Scientist: The target is an Iodobacter protein containing an extradiol ring-cleavage dioxygenase LigAB LigA subunit domain: MNEITSVSLKHEKIRKNLNYRILMQIRDEMIRDPALAMAEYGIHPADVDLLRDGDVEDLKAIADRMTSPIFKLKPISALQQGYGVNMVVFHEMRDAENA

The starting nanobody is: EVQLVESGGGLVQAGGSLGLSCSASGLTDRIKFDGWYRQAPGKQREFVARIFRTGFTRYADTVKGRFTISRDNAKNTVYLQMNSLKPEDTAVYYCSSVESRFNRYWGQGTLVTVSS

The two are predicted to dock like this:
């Protein structure tokens, strides 16, 4: 096994684990206050069954299928102008457009 | 009231294929198909496959690549296509539905026997 292949597999594992932890947090918010979580994270109504009602293995399976981070950082310099940093949602919106 | 009826079980040789179906009545916005579970004699019931309303599916590691879950919404029916069957797949297969994440409902099961 060459080092390039090993680094690529390690990168994928780190991304999947991060996405999984973020999905777990979103699920907790969806259980507490679905309407607020949907608005806050831009959750498509079609995904409510998965995100609120799925078990931990369902969320792990979702994270395992993701090919990119679930979030993108906005420039931190924008905080000087009172803008918030939104860490979640763009991947889900892309998936909903394809459905 | 939710009612689930499994069918399609039987005896099949190892390497063979078998299709199961599950017909449902009483499904609502809150009570939906969950998927399939199985229970071998003397063992705990175990997850096999799940399908969500979005069409997203999940499989147990032991059946990935061999089993396929699908749904026909017009018939209120969920299917499990089982290929490359092994003696270890011998079990009673149960269809499941769920009410939110709190209550799971079961059919009576259908027996699948895989002979060597």
């Amino acid at each position: 096994m060459n080092e390039i292949t090993s680094v690529s597999l390690k990168h994928e594992k780190i991304r999947k684990n991060l996405n999984y932890r973020i999905l777990m947090q979103i699920r907790d918010e969806m259980i507490r206050d679905p309407a607020l979580a949907m608005a806050e994270y831009g959750i498509h109504p079609a995904d409510v069954d998965l995100l609120r009602d799925g078990d931990v293995e369902d969320l792990k399976a979702i994270a395992d299928r993701m090919t990119s981070p679930i979030f993108k950082l906005k420039p931190i310099s924008a905080l000087q102008q009172g803008y918030g940093v939104n860490m979640v949602v763009f991947h889900e919106m892309r998936d909903a457009e394809n459905a | 009231e939710v009612q689930l009826v499994e069918s399609g079980g039987g005896l099949v040789q190892a390497g063979g294929s078998l299709g199961l179906s599950c017909s449902a009545s009483g499904l609502t916005d809150r009570i939906k198909f969950d998927g399939w579970y199985r229970q071998a004699p003397g063992k705990q019931r175990e997850f096999v496959a799940r399908i969500f309303r979005t069409g997203f599916t999940r499989y147990a590691d032991t059946v990935k690549g061999r089993f396929t879950i699908s749904r026909d919404n017009a018939k209120n029916t969920v299917y499990l296509q089982m290929n490359s069957l092994k003696p270890e797949d011998t079990a009673v297969y149960y269809c499941s539905s769920v009410e939110s994440r709190f209550n799971r409902y079961w059919g009576q099961g259908t027996l699948v026997t895989v002979s060597s």

How does it sit on the target?

Colleague: The model cannot place it reliably. All structures and outcomes here are computed, and none is confirmed by experiment. Numbering runs sequentially along each chain, without an antibody scheme.

Scientist: With that nanobody as the baseline, what about Phe52 to Trp and Phe56 to Leu, in CDR2?

Colleague: The pair is predicted to impair binding. Neither design settles into a clear position, so contacts cannot say why.

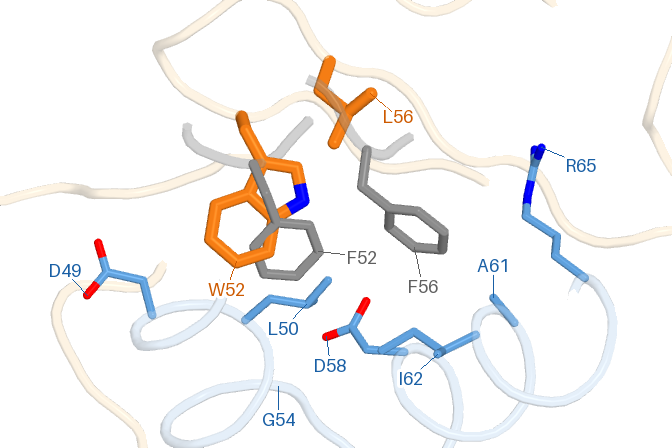
Phe52 to Trp and Phe56 to Leu near target Leu50 and Ile62, with old side chains gray, new ones orange and target residues blue. Each close-up shows one of several predicted models, with close polar atoms joined by dashes; only those that persist from model to model count as bonds in the text.

Scientist: Arg58 to His in CDR2, with Arg101 to Met in CDR3?

Colleague: A predicted loss. Two positive charges go, but with placement still uncertain, the cause is unclear.

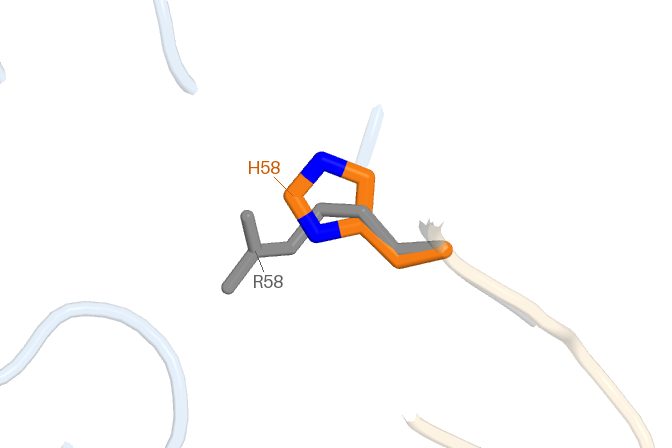
Arg58 to His, with the old binder laid onto the new pose and no target residue close enough to draw.

Scientist: Thr54 to Trp in CDR2, with Ser100 to Arg in CDR3?

Colleague: These are expected to hurt. Both add bulk, but there is no dependable interface to interpret.

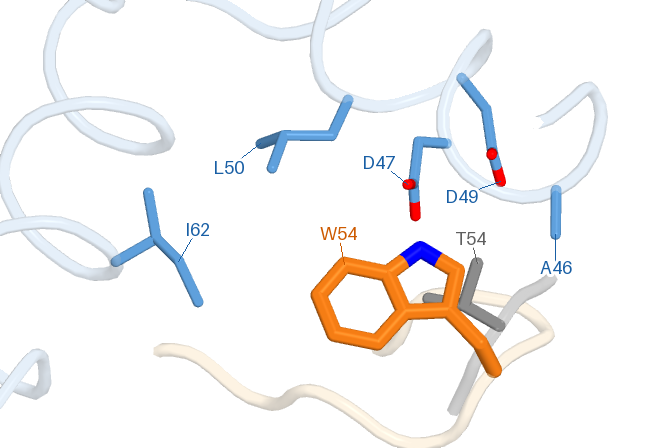
Thr54 to Trp near target Ala46, Asp47 and Leu50.

Scientist: Phe52 to Trp with Thr57 to Ile, both in CDR2?

Colleague: This candidate is predicted to improve binding and becomes the baseline. A defined interface appears, with Trp52 lying against target Asp49, Leu50, Asp53, Gly54 and Asp58, and the Ile57 backbone hydrogen-bonding to target Arg65. The broad ring plausibly supplies an anchor, though it was not enough alongside Leu56, and neither substitution is isolated.

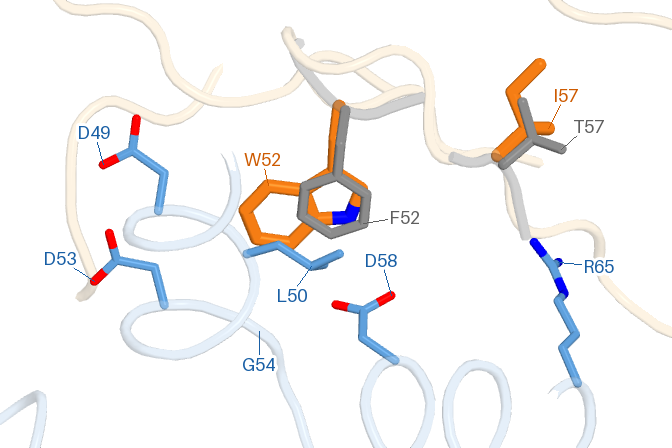
Phe52 to Trp and Thr57 to Ile, with target Leu50, Asp53 and Arg65.

Scientist: Arg53 to Asn in CDR2, plus Phe102 to Asn in CDR3?

Colleague: A predicted gain, and both carry forward. Neither old side chain engaged the target consistently. Now Asn53 hydrogen-bonds to target Asp49, while Asn102 grazes target Asp53. The binder's Arg30, in CDR1, also gains a salt bridge to Asp49, so better pairing around that carboxylate may contribute.

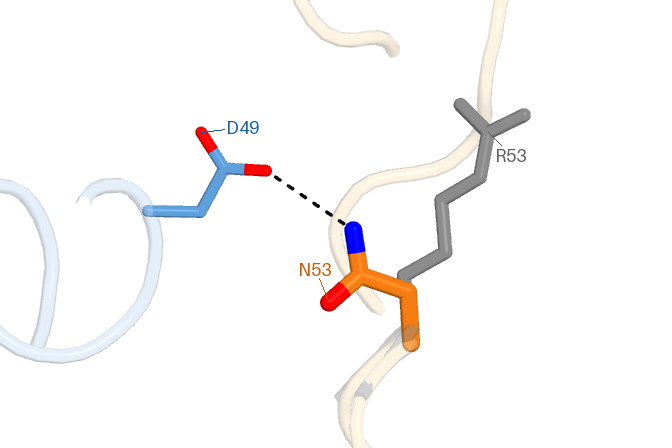
Arg53 to Asn beside target Asp49.

Scientist: Trp52 to Gln with Thr54 to Met?

Colleague: These are predicted to impair binding severely, and the interface is no longer well defined. Trp52 covered the surface around target Leu50 and Gly54, whereas Thr54 only brushed target Ala46 and Asp47. Trading the broad ring for a smaller polar side chain is the likelier cost, though methionine may contribute.

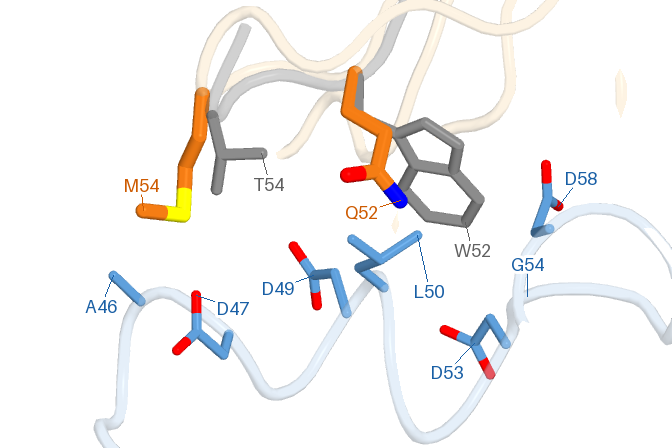
Trp52 to Gln and Thr54 to Met, laid onto the earlier pose, near target Ala46, Leu50 and Gly54.

Scientist: Lys32 to Arg in CDR1, with Ile57 to Leu?

Colleague: That is expected to reduce affinity. Arg32 retains lysine's contact with target Asp49 and salt bridge to Asp53, and Leu57 keeps the backbone bond. Such similar contacts leave the loss unexplained.

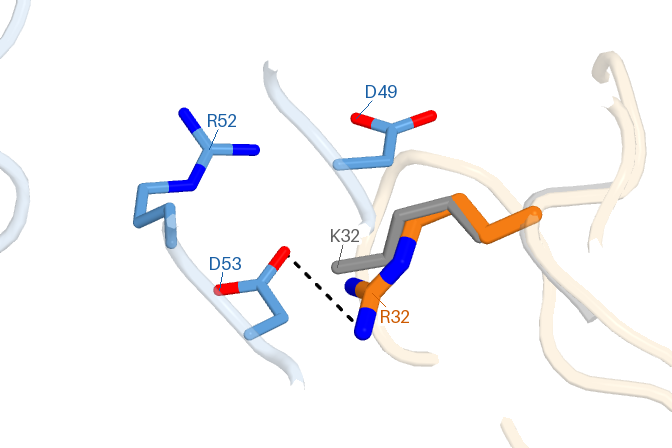
Lys32 to Arg near target Asp49, Arg52 and Asp53.

Scientist: Arg30 to Ile with Phe56 to Glu?

Colleague: The model makes this candidate far less likely to bind, and cannot position it. Isoleucine cannot replace the salt bridge to target Asp49. Phe56 rested against target Leu50, Ala61, Ile62 and Arg65, a largely nonpolar patch that probably suits a carboxylate poorly.

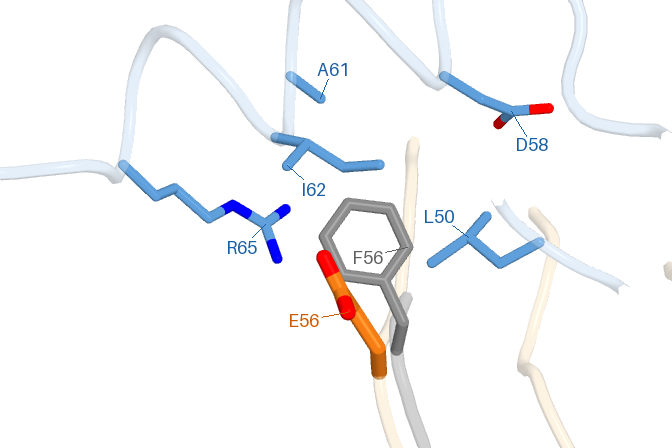
Phe56 to Glu, laid onto the earlier pose, near target Leu50, Ala61 and Ile62.

Scientist: Thr54 to Ala with Asn102 to Gly?

Colleague: A large predicted loss, with no reliable placement. Both old residues made only glancing contacts, which explain little. Glycine might loosen CDR3, but that is conjecture.

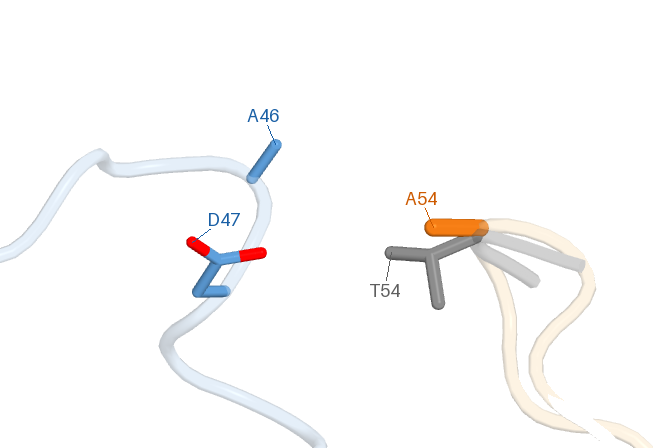
Thr54 to Ala, laid onto the earlier pose, beside target Ala46 and Asp47.

Scientist: And Thr54 to Ala with Arg50 to Gln, also in CDR2?

Colleague: This is predicted to impair binding. Ala54 sits against target Ala46, but Arg50's salt bridges to target Asp55 and Asp58 give way to a faint glutamine contact with Asp58. Losing that charge pairing is a plausible cost.

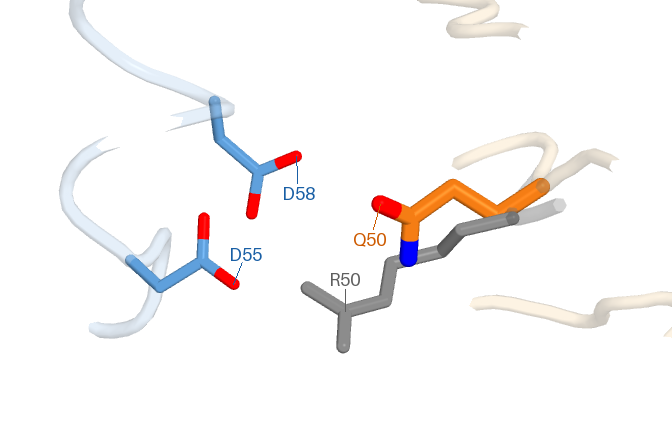
Arg50 to Gln with target Asp55 and Asp58.

Scientist: Trp52 to Phe with Phe56 to Tyr?

Colleague: Expected affinity falls sharply, and the arrangement becomes uncertain. Both remain aromatic, but Phe52 offers less surface and Tyr56 brings a hydroxyl toward the nonpolar patch. Either could matter.

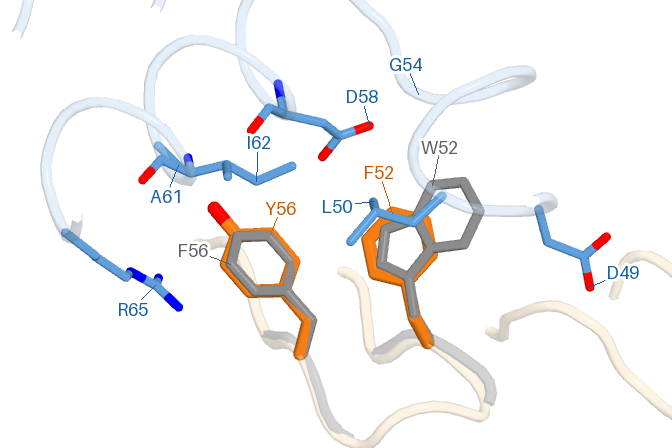
Trp52 to Phe and Phe56 to Tyr, laid onto the earlier pose, near target Leu50 and Ile62.

Scientist: Arg50 to Lys with Ile57 to Ala?

Colleague: Together they are expected to hurt. Lys50 still bridges target Asp55 and Asp58, and Ala57 keeps the backbone bond. Elsewhere, binder Lys32 switches its salt bridge from target Asp53 to Asp49, while binder Arg30 and Asn53 lose their bonds to Asp49. The cost may lie in that rearrangement.

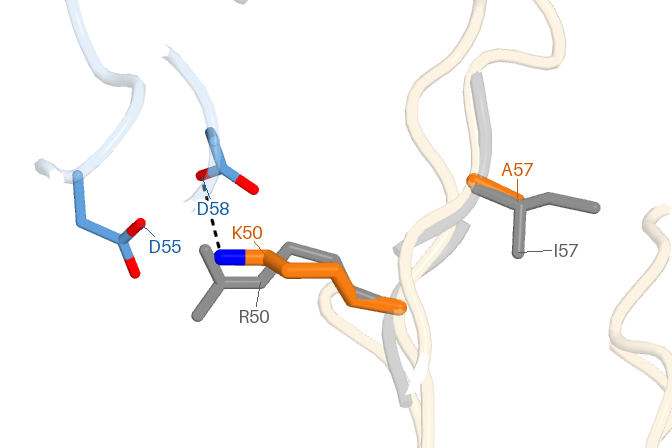
Arg50 to Lys and Ile57 to Ala, with target Asp55 and Asp58.

Scientist: Lys32 to Leu with Arg58 to His?

Colleague: A steep predicted loss, leaving no clear interface. Lys32 paired with target Asp53, despite the like charge of target Arg52 nearby. Arg58 bridged target Asp55 and Asp58 and lay along Glu57, Asp58 and Ala61. Leucine and mostly neutral histidine probably cannot satisfy those acids.

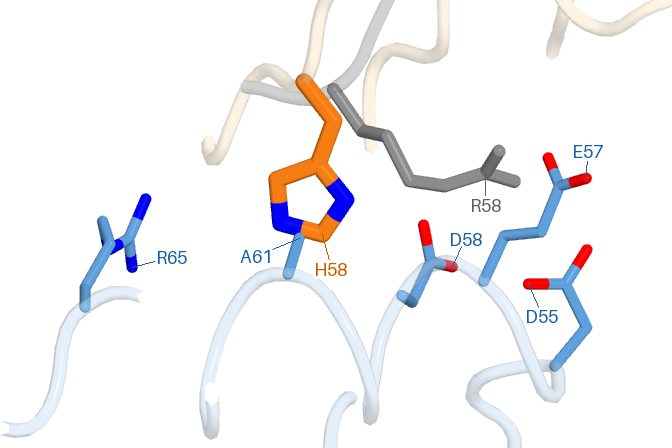
Arg58 to His near target Asp55, Glu57 and Asp58.

Scientist: Phe56 to Tyr with Arg58 to Asn?

Colleague: Binding is predicted to suffer greatly, and the nanobody has no settled position. The added hydroxyl may disturb nonpolar packing, while asparagine lacks arginine's reach and charge.

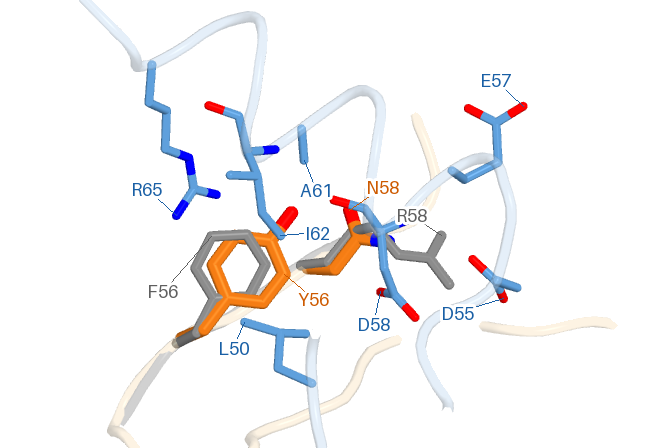
Phe56 to Tyr and Arg58 to Asn, laid onto the earlier pose, near target Leu50, Asp55 and Asp58.

Scientist: Arg50 to Lys and Arg58 to Lys?

Colleague: That candidate is much less likely to bind, by the model, and its placement is unresolved. Charge is preserved, which suggests that target Asp55 and Asp58 also favor arginine's flat group of hydrogen-bond donors.

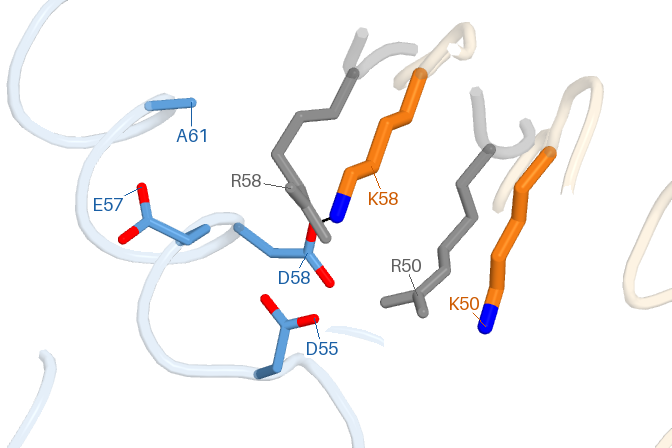
Arg50 to Lys and Arg58 to Lys near target Asp55 and Asp58.

Scientist: Phe56 to Asn with Ile57 to Val?

Colleague: They are expected to hurt badly, with no trustworthy interface remaining. Valine could still offer the backbone bond, so losing the ring against target Leu50 and Ile62 seems the likelier cause, though it is not isolated.

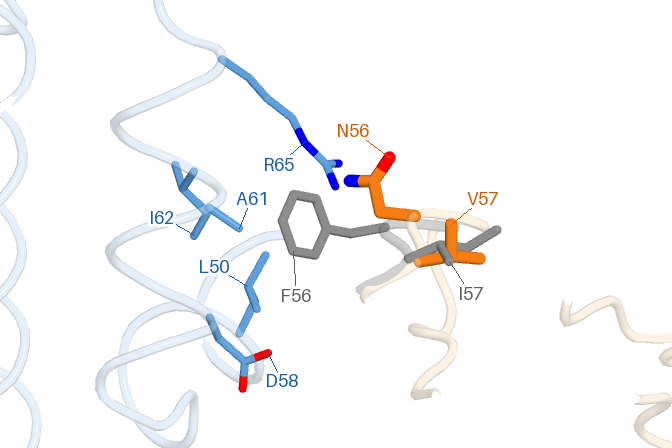
Phe56 to Asn and Ile57 to Val, laid onto the earlier pose, near target Leu50, Ile62 and Arg65.

Scientist: Thr54 to Asn, with Glu99 to Thr in CDR3?

Colleague: This is expected to enhance affinity greatly, and it becomes the baseline. Where threonine only skimmed the surface, Asn54 nestles against target Ala46 and hydrogen-bonds to Asp47. Binder position 99 makes no consistent contact either way, although removing a negative charge might help against so acidic a site. The credit cannot be divided.

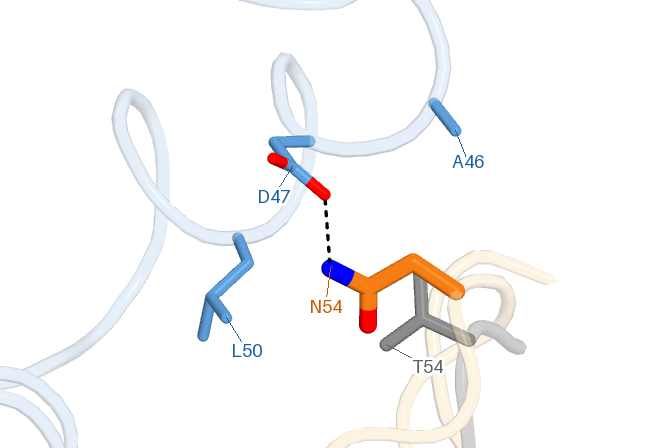
Thr54 to Asn with target Ala46, Asp47 and Leu50.

Scientist: Asn53 to Ser with Ile57 to Gln?

Colleague: Predicted binding is about unchanged, so the baseline stays. Ser53 loses some packing but keeps the hydrogen bond to target Asp49, and Gln57 preserves the backbone bond to target Arg65.

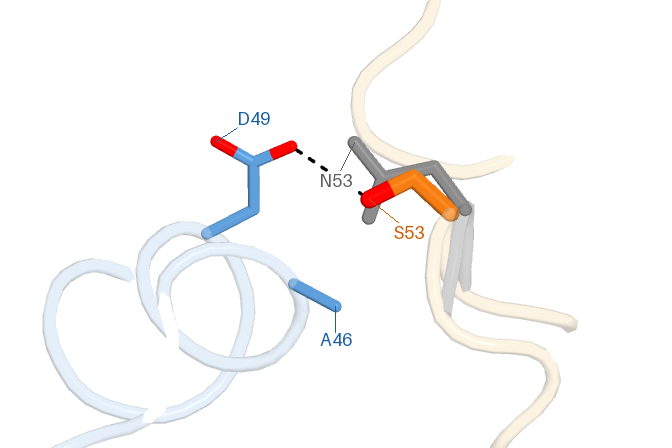
Asn53 to Ser near target Ala46 and Asp49.

Scientist: Phe56 to Ile with Arg58 to Met?

Colleague: A large predicted loss. Ile56 reaches only target Leu50, giving up Ala61, Ile62 and Arg65. Met58 still touches target Asp58 and Ala61 but forms no salt bridges. Nonpolar bulk alone appears insufficient.

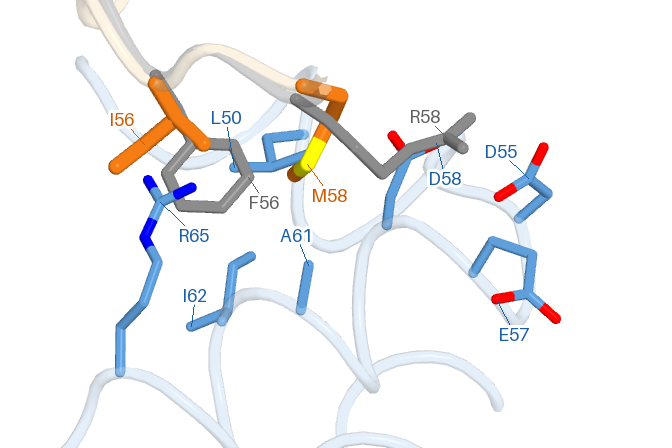
Phe56 to Ile and Arg58 to Met near target Leu50, Asp58 and Ala61.

Scientist: Which design comes out best overall?

Colleague: The one carrying Phe52 to Trp, Arg53 to Asn, Thr54 to Asn, Thr57 to Ile, Glu99 to Thr and Phe102 to Asn. It has a confidently modelled interface and is predicted to bind far better than the start: EVQLVESGGGLVQAGGSLGLSCSASGLTDRIKFDGWYRQAPGKQREFVARIWNNGFIRYADTVKGRFTISRDNAKNTVYLQMNSLKPEDTAVYYCSSVTSRNNRYWGQGTLVTVSS

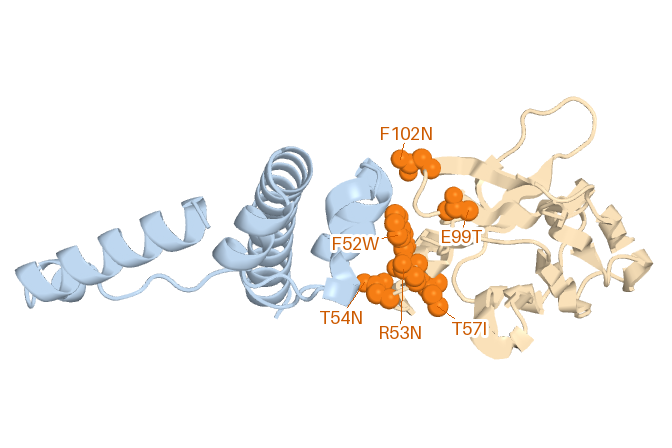
The final complex, with the target pale blue, the binder pale orange and side chains that differ from the start as orange spheres.

Scientist: So what does this target want from a binder?

Colleague: The predictions favor an aromatic center in CDR2 surrounded by partners for an acidic, mostly helical surface. Binder Trp52 covers the area around target Leu50 and Gly54, and Phe56 meets the patch around target Ala61 and Ile62. Binder Arg50 and Arg58 pair with target Asp55 and Asp58, while Arg30 and Lys32 pair with target Asp49 and Asp53.

Small polar side chains suit binder positions 53 and 54, hydrogen-bonding to target Asp49 and Asp47. Position 57 bonds through its backbone, with isoleucine or glutamine both appearing acceptable. Although the substitutions come in pairs, the predictions argue against shrinking the aromatics, making position 56 polar, removing those positive charges, or exchanging both Arg50 and Arg58 for lysine.